# Reading an antibody interface with a Roadblock/LAMTOR2 domain

The target is a Roadblock/LAMTOR2 domain-containing protein from Betaproteobacteria: MTASRIAHSLQEMLDSTPGVTGCALVDGSSGLVWHRCGQETDNGEPLWEAAVDYWRLHGRLQHHFSSLGDLGAAVMYHRDGILAILPCLREPDLLVVCRADHQAVDWRLWQRRIAALAQDVRSML

The starting antibody Fv has these heavy and light chains: VH: EVQLVESGGGLVKPGGSLKLSCAASGFTFSKDWMSWVRQSPEKRLEWVAEVSGATGSKYYPDTLTGRFTISRDNAKNTLYLEMTSLRSEDTAMYYCASQFKAIEYWGQGTLVTVSA VL: DIVMTQSPSSLAVSVGEKVTMSCRSSQSLSYPGGIYQLVAWFQQKPGQSPKMLIYWASTRESGVPDRFTGSGSGTDFTLTISSVQAEDLAVYYCKQVYSDPTFGGGTKLEIK

Folding the sequences together gives this model.
């Protein structure tokens, strides 16, 4: 079981999920990108790190939303695309960040695939 | 206590086939990544195959793809390696290994000799 | 494949002496960004199967004596035995787990 298996799993998730055009596994504390695949942004790496700031902002404000429970996913619709951030693991704190077009994406399926990815990461660490 | 016991090795002529088994105990077999590693008579270690516990995904070195097949039977806590089209360079001690997190446990090995 | 090069191929020392052996990889094994160094060290005593000593370059497996120390990062890794004992007679292998696993050629340690 190796780091390359995690990269392969992320690529398979991308390839098998219509509408998702790129994704990354990212450290939720530091913004450090562990793996990335698919279409890069116009400027490359800054998108993935910047996406973590949205997730951290929710953390700082979570007390206002406590009646709703834990945030399960952040899906942000922009004019020309979708940015989605979903938790992968708590320890280490890992997120899956992805870019999607406006095609309907099955976010429940995406979340289940992230759960499988998390098992592989836990098996390495 | 983790225990891995390989069996099924022996003498085989070139072009022949063998199926190795690895009986596992002392851990939750279905969660671990399982692998086969071989050691040549020159003592070189070479990874041969691995399989995920969670997804069942299988991986092989390019040089062995198509000749070797890893499989697992979670109901029997047994790992298998099916080897076909054997060559003299496949002569080695074949070890079964389990991995949970970064920690690995290895069996005692089973000897495969491919000779005319 | 990532090539793992071990040196020396063999050495002989007396009990109580310090031993250092090296393992070099053909590419960086840092994952991600240096948090994890994806190298393991194995000990194979005569007539036995390999046994893991060290993982993540520097973390000792349970039951491994304190005299065994792994260190290094990136492409250069070291196994050190601070005071060799008679039972340390073995071949030592490094293994990378960054990609398809590969092993070094081994360092044979003999006791004078």
């Amino acid at each position: 079981m190796t780091a390359s298996r995690i990269a392969h799993s992320l690529q398979e998730m991308l390839d098998s999920t219509p509408g998702v055009t790129g994704c990354a596994l990212v450290d939720g504390s530091s913004g450090l990108v562990w793996h990335r695949c698919g279409q890069e942004t116009d400027n490359g790496e800054p998108l993935w790190e910047a996406a973590v700031d949205y997730w951290r902002l929710h953390g700082r404000l979570q007390h206002h939303f406590s009646s709703l429970g834990d945030l399960g996913a952040a899906v942000m619709y922009h004019r020309d695309g979708i940015l989605a951030i979903l938790p992968c693991l708590r320890e280490p704190d890992l997120l899956v960040v992805c870019r999607a077009d406006h095609q309907a994406v099955d976010w429940r399926l995406w979340q289940r695939r992230i759960a499988a990815l998390a098992q592989d990461v836990r098996s390495m660490l | 206590e983790v225990q891995l016991v390989e069996s099924g090795g022996g003498l085989v002529k070139p072009g022949g086939s063998l199926k190795l088994s690895c009986a596992a105990s002392g851990f939750t077999f279905s969660k671990d990544w399982m692998s086969w590693v071989r050691q040549s008579p020159e003592k070189r270690l070479e990874w041969v195959a691995e399989v995920s516990g969670a997804t069942g995904s299988k991986y092989y070195p390019d040089t062995l793809t198509g000749r070797f097949t890893i499989s697992r039977d979670n109901a029997k806590n047994t790992l298998y390696l099916e080897m076909t089209s054997l060559r003299s360079e496949d002569t080695a001690m074949y070890y079964c290994a389990s991995q949970f997190k970064a920690i690995e446990y290895w069996g005692q090995g089973t000897l495969v000799t491919v000779s005319a | 494949d990532i090539v793992m090069t071990q040196s020396p191929s063999s050495l002989a020392v007396s009990v109580g002496e310090k031993v250092t052996m090296s393992c070099r990889s053909s590419q960086s094994l840092s994952y991600p960004g240096g948090i994890y160094q994806l190298v393991a060290w194995f000990q194979q005593k005569p007539g036995q199967s390999p046994k893991m000593l060290i993982y993540w370059a520097s973390t000792r497996e349970s039951g491994v004596p304190d005299r065994f120390t792994g260190s290094g990062s990136g492409t250069d890794f070291t196994l050190t035995i601070s005071s060799v004992q008679a039972e340390d007679l073995a071949v030592y292998y490094c293994k990378q787990v960054y990609s398809d696993p590969t092993f070094g050629g081994g360092t044979k340690l003999e006791i004078k």

The site joins the target's two ends: Met1, Thr2 and the helix through Glu12, and the helix from Ala116 to Met124, followed by Leu125. Beside them lie strand residues Asp27, Trp34 and His35.

Numbering is sequential along each chain. Antibody residues are marked heavy or light, and all others are the target's. Each round changes the parent, the best design so far. Every structure and binding outcome here is computed, and nothing has been measured.

## Light P32G and I35K

What happens when CDR-L1 trades proline for glycine and isoleucine for lysine?

Result: Predicted affinity is higher, and this becomes the parent. Light Pro32 rests against Leu32 and Trp34, which glycine only grazes. Light Lys35 reaches toward Asp27, whereas isoleucine brushes Leu32. Loop flexibility or charge pairing may help, but the two changes are not separated.

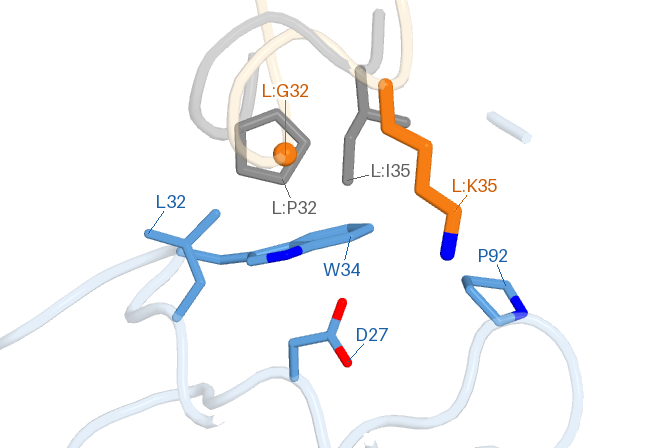
Light P32G and I35K near Asp27, Leu32 and Trp34, with old side chains gray, new ones orange and target residues blue. Throughout, dashed lines are the polar contacts of just the one model drawn; only those that persist from model to model count as bonds in the text.

## Heavy S52Y

Is there room for tyrosine in CDR-H2?

Result: The change is computed to be favorable and is kept. Heavy Ser52 hardly reaches Asp120, while tyrosine lies against Asp120 and Ser123 and hydrogen-bonds to both. Its reach probably helps, although heavy Trp33 shifts its own hydrogen bond from Asp120 to Ser123.

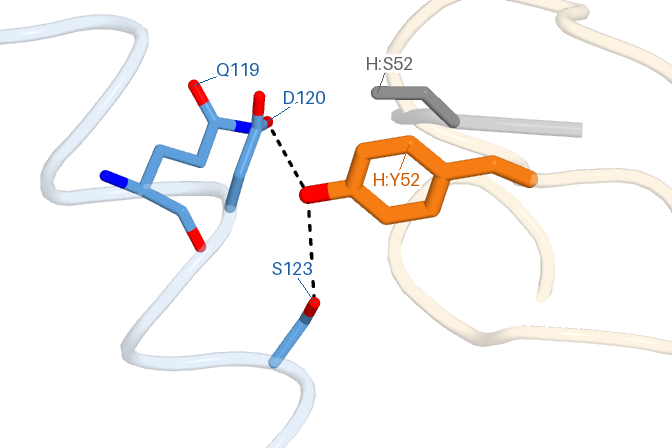
Heavy S52Y beside Gln119, Asp120 and Ser123.

## Heavy Q99L, light G32V and V97F

Does the interface welcome more hydrophobic side chains?

Result: The design scores far below the parent. Heavy Leu99 keeps the Met1 contact, and light Val32 meets Leu32 and Trp34. But light Phe97 loses the backbone hydrogen bonds that valine makes with Met1 and Thr2. The ring may crowd this end of the target, though any of the changes could contribute.

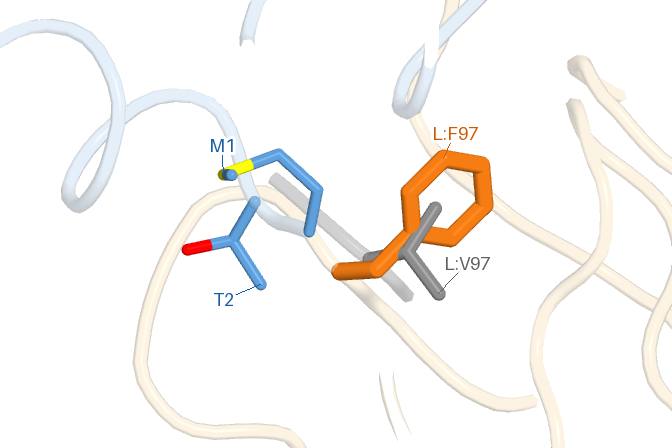
Light V97F beside Met1 and Thr2.

## Heavy W33Y

Can a smaller aromatic serve in CDR-H1?

Result: Predicted affinity is lower. Heavy Trp33 touches Met1, Arg5 and Met124 and hydrogen-bonds to Ser123. Tyrosine gains a bond to the Met1 backbone but engages only that residue. The larger ring seems necessary to span both ends of the target.

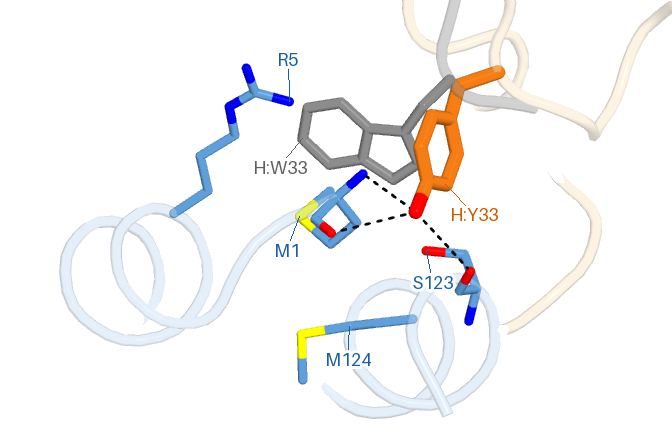
Heavy W33Y among Met1, Arg5, Ser123 and Met124.

## Heavy Y59K, light K35P and Y36F

What follows from adding a lysine to CDR-H2 while making CDR-L1 less polar?

Result: The set is computed to be strongly unfavorable. Heavy Tyr59 lies against Arg5, whereas lysine finds no lasting partner and may be repelled. Light Pro35 exchanges the Asp27 salt bridge for contact with Pro92, and light Asp100 loses its bridge to Arg5. Broader hydrophobic contact from light Phe36 apparently cannot compensate.

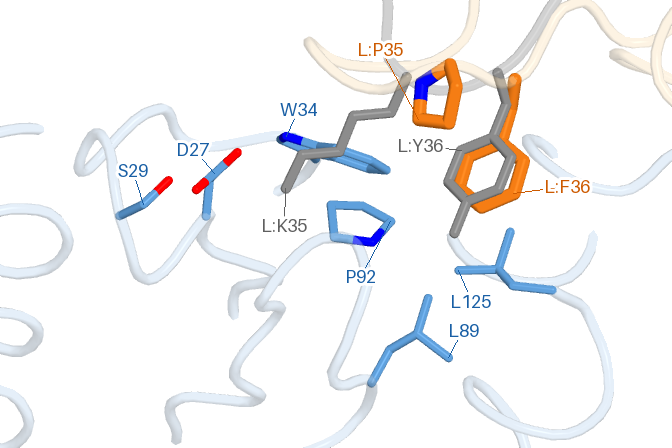
Light Y36F and K35P near Asp27, Trp34, Leu89, Pro92 and Leu125.

## Light G32T and Y98R

How do threonine in CDR-L1 and arginine in CDR-L3 fare?

Result: Predicted affinity is much lower. Light Arg98 preserves tyrosine's backbone bonds to Met1, Ala3 and Ser4. Light Thr32 settles against Trp34, but light Tyr36 loses that contact and light Lys35 loses its Asp27 salt bridge. A disturbed CDR-L1 is one possible cause.

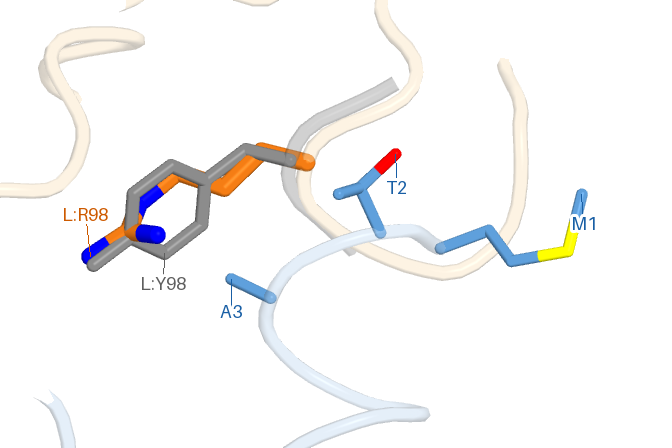
Light Y98R beside Met1, Thr2 and Ala3.

## Heavy Y52Q and A102I, light L38Y

What if one side chain shrinks while two others grow?

Result: The design scores far below the parent, and its placement on the target is unreliable. In the parent, heavy Tyr52 bonds to Asp120 and Ser123, heavy Ala102 grazes Met124, and light Leu38 touches Thr2. Crowding is conceivable, but there are no dependable new contacts to judge from.

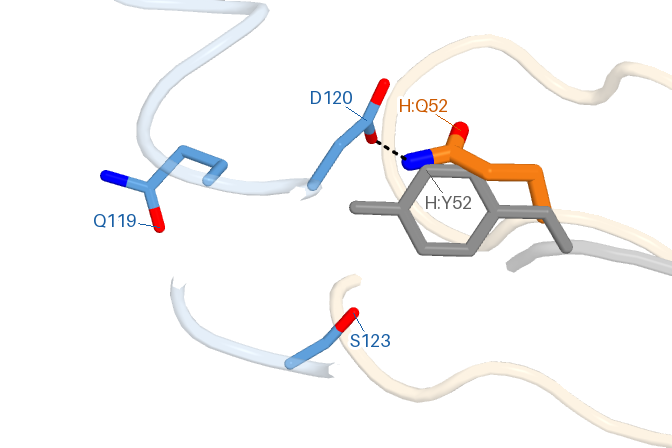
Heavy Y52Q with Gln119, Asp120 and Ser123.

## Heavy F100L, light Y98E and P101I

Can the two CDR3 loops each give up an aromatic ring, with a proline replaced as well?

Result: Predicted affinity is far lower. Heavy Leu100 retains little of phenylalanine's contact with Ser123. Light Glu98 keeps backbone bonds to Ala3 and Ser4 but loses the one to Met1, which light Ile101 touches as proline does. Lost ring contacts or a loosened CDR-L3 could be responsible.

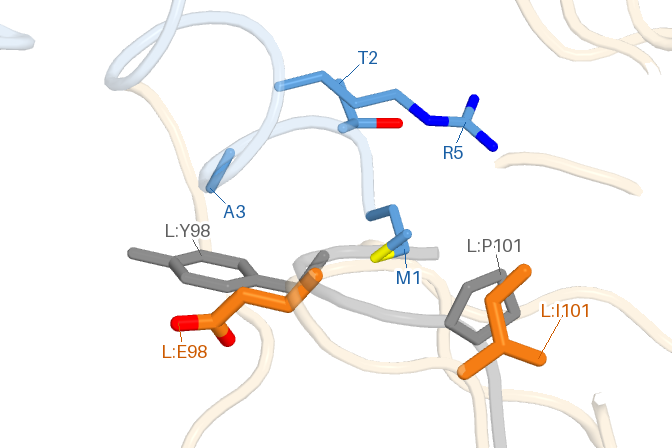
Light Y98E and P101I near Met1, Thr2, Ala3 and Arg5.

## Heavy S57K

What does a positive charge do at this CDR-H2 position?

Result: Predicted affinity is about the same, so the parent stays. Heavy Ser57 has no consistent partner, while lysine forms a salt bridge with Glu12. Competition from water may cancel the benefit.

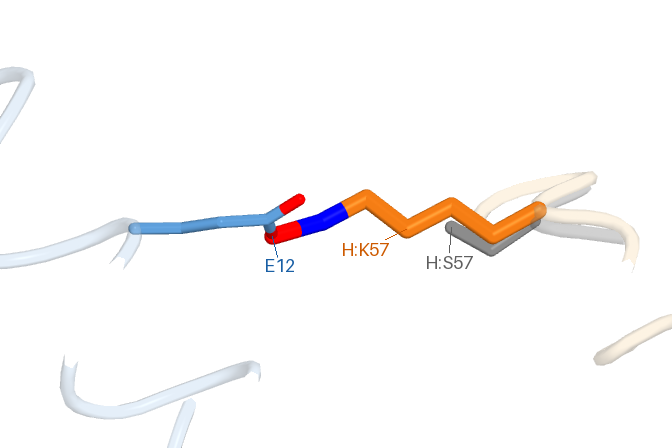
Heavy S57K beside Glu12.

## Heavy F100Y

Does a hydroxyl on this CDR-H3 ring matter?

Result: The design scores level with the parent and is not kept. Both rings rest against Ser123, and the hydroxyl adds no bond to the target.

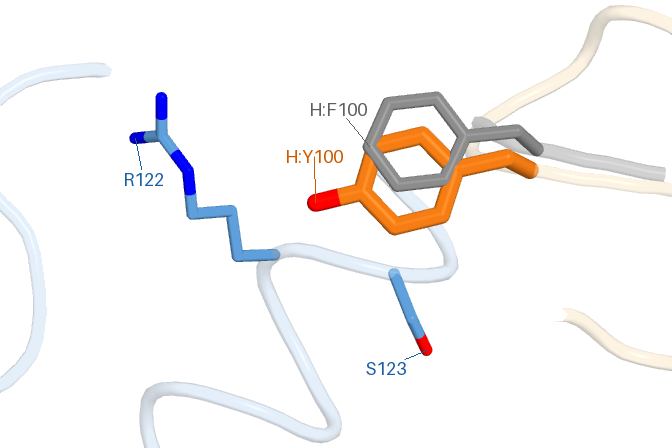
Heavy F100Y beside Arg122 and Ser123.

## Heavy Y52S, F100Y and K101Q

What happens when serine returns to CDR-H2, alongside tyrosine and glutamine in CDR-H3?

Result: The combination scores above the parent and replaces it. Heavy Ser52 still hydrogen-bonds to Asp120, and heavy Tyr100 moves from Ser123 to Arg122. Heavy Gln101 keeps lysine's links to Ser123 and Leu125 while adding a backbone bond and close contact with Arg122. Tyrosine at heavy 52 appears dispensable in this setting.

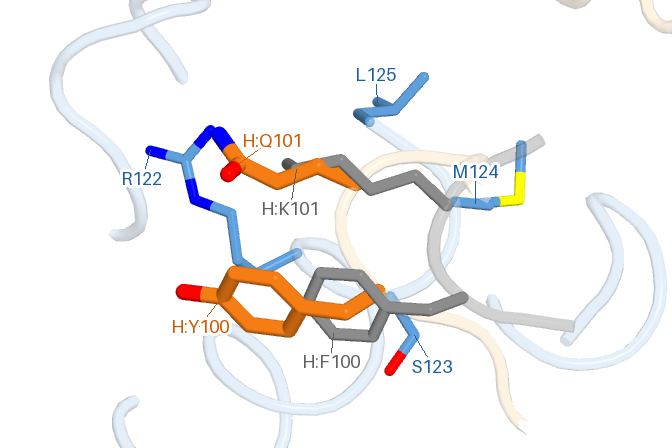
Heavy K101Q and F100Y along Arg122, Ser123, Met124 and Leu125.

## Heavy Q101K

What if lysine alone is restored?

Result: The reversal is computed to be unfavorable. The backbone bonds to Arg122 and Ser123 survive, but contact with Leu125 is lost. This isolates a benefit of heavy Gln101, plausibly because a neutral side chain sits more comfortably beside positive Arg122.

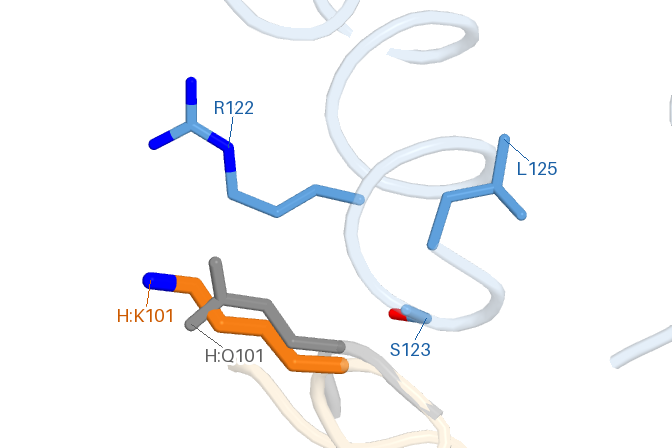
Heavy Q101K beside Arg122, Ser123 and Leu125.

## Light Y36E

Can an acid replace this CDR-L1 ring?

Result: Predicted affinity is much lower. Light Tyr36 contacts both Trp34 and Leu125, while glutamate retains only Leu125. Putting a charge in place of a ring on this hydrophobic patch is probably costly.

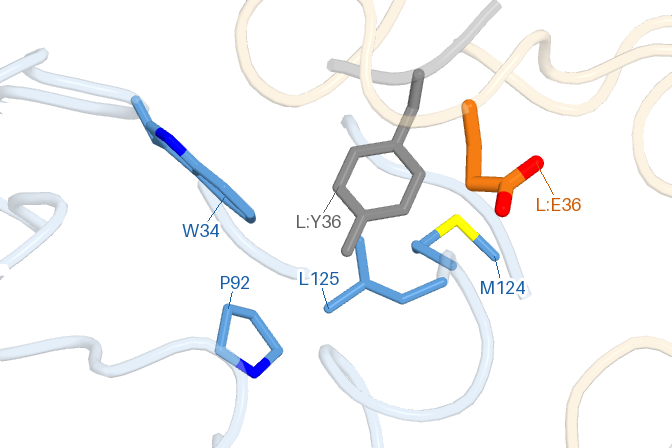
Light Y36E near Trp34, Pro92, Met124 and Leu125.

## Heavy A102S and light G32V

What comes of slightly enlarging two small residues?

Result: The pair scores far below the parent. Heavy Ser102 keeps alanine's backbone bond to Ser123 and adds a bond to the Met124 backbone. Light Val32 fits against Leu32 and Trp34 more closely than glycine. These gains do not explain the outcome, though heavy Tyr100 does lose Arg122.

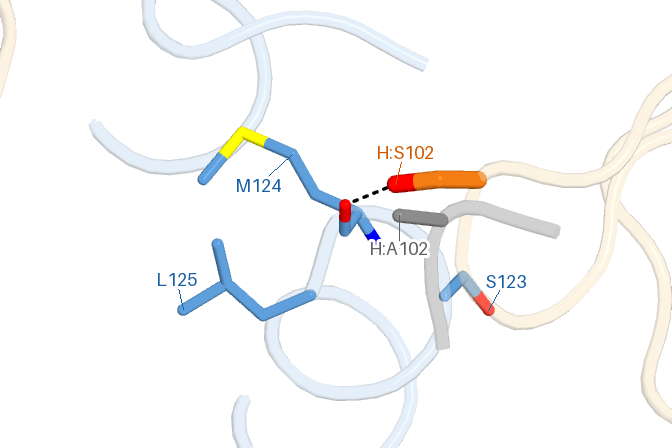
Heavy A102S beside Ser123, Met124 and Leu125.

## Heavy Y100Q

Can glutamine stand in for the CDR-H3 tyrosine?

Result: Predicted affinity is lower. Heavy Tyr100 lies against Arg122, whereas glutamine merely brushes Ser123. With phenylalanine and tyrosine scoring alike earlier, the ring seems to be what counts.

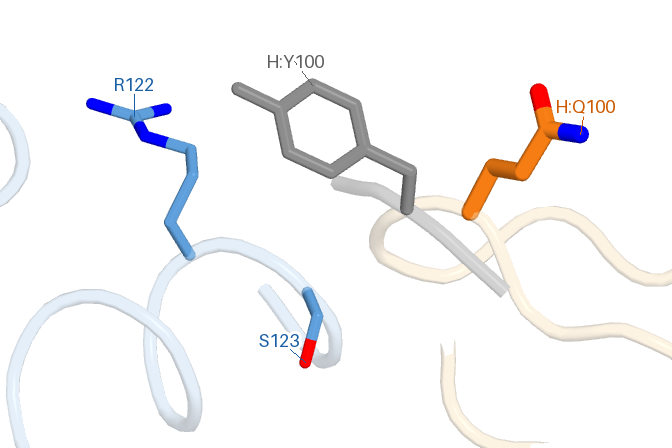
Heavy Y100Q near Arg122 and Ser123.

## Heavy K31E and S57K, light V97N and Y98Q

What happens with altered heavy-chain charges and two amides in CDR-L3?

Result: The set is computed to be favorable and is kept. Heavy Glu31 makes a backbone hydrogen bond with Gln119, which lysine only skims, and heavy Lys57 pairs with Glu12. Light Asn97 keeps valine's backbone bond to Ala3, adds a bond to the Met1 backbone and touches Thr2. Light Gln98 preserves the backbone bonds to Ala3 and Ser4. No single change earns the credit, and heavy S57K alone was neutral earlier.

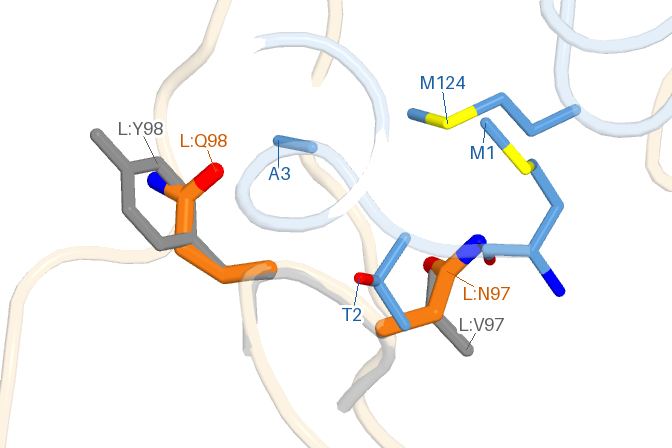
Light V97N and Y98Q near Met1, Thr2, Ala3 and Met124.

## The best design

This last design is the best overall, with a confidently modelled interface and predicted affinity far above the start. It carries heavy K31E, S57K, F100Y and K101Q, and light P32G, I35K, V97N and Y98Q.

Its sequence is: VH: EVQLVESGGGLVKPGGSLKLSCAASGFTFSEDWMSWVRQSPEKRLEWVAEVSGATGKKYYPDTLTGRFTISRDNAKNTLYLEMTSLRSEDTAMYYCASQYQAIEYWGQGTLVTVSA VL: DIVMTQSPSSLAVSVGEKVTMSCRSSQSLSYGGGKYQLVAWFQQKPGQSPKMLIYWASTRESGVPDRFTGSGSGTDFTLTISSVQAEDLAVYYCKQNQSDPTFGGGTKLEIK

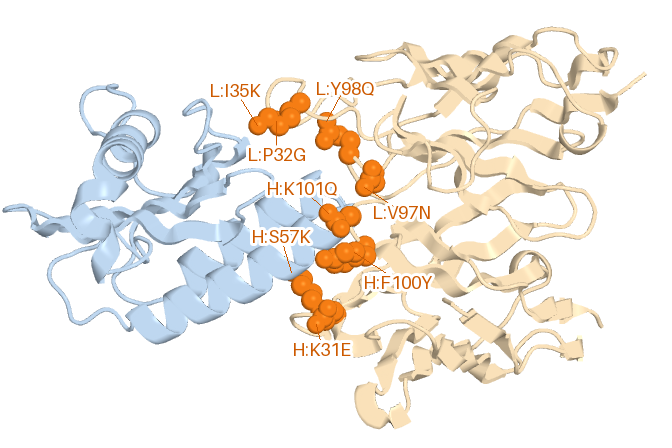
The whole final complex, with the target pale blue, the binder pale orange and side chains that differ from the start as orange spheres.

## What this target wants

The predictions favor gripping both ends of the target. Light 97 and 98 bond to the backbone from Met1 to Ser4, where amide side chains are accommodated. Arg5 pairs with acidic heavy Glu50 and light Asp100 and lies against heavy Trp33 and Tyr59. At the other end, heavy 52 offers Asp120 a hydroxyl, while Arg122 is best served by an aromatic at heavy 100 and neutral glutamine at heavy 101.

Alongside, light Tyr31 and Tyr36 cover Trp34, and light Lys35 pairs with Asp27. Glycine is the safer choice at light 32, since valine and threonine appear only in poorly scoring combinations.

The predictions disfavor tyrosine at heavy 33, an acid at light 36, glutamine at heavy 100 and lysine at heavy 101. Bulk at light 97 is also suspect, though never tested alone. An extra hydrogen bond or salt bridge does not by itself ensure higher predicted affinity.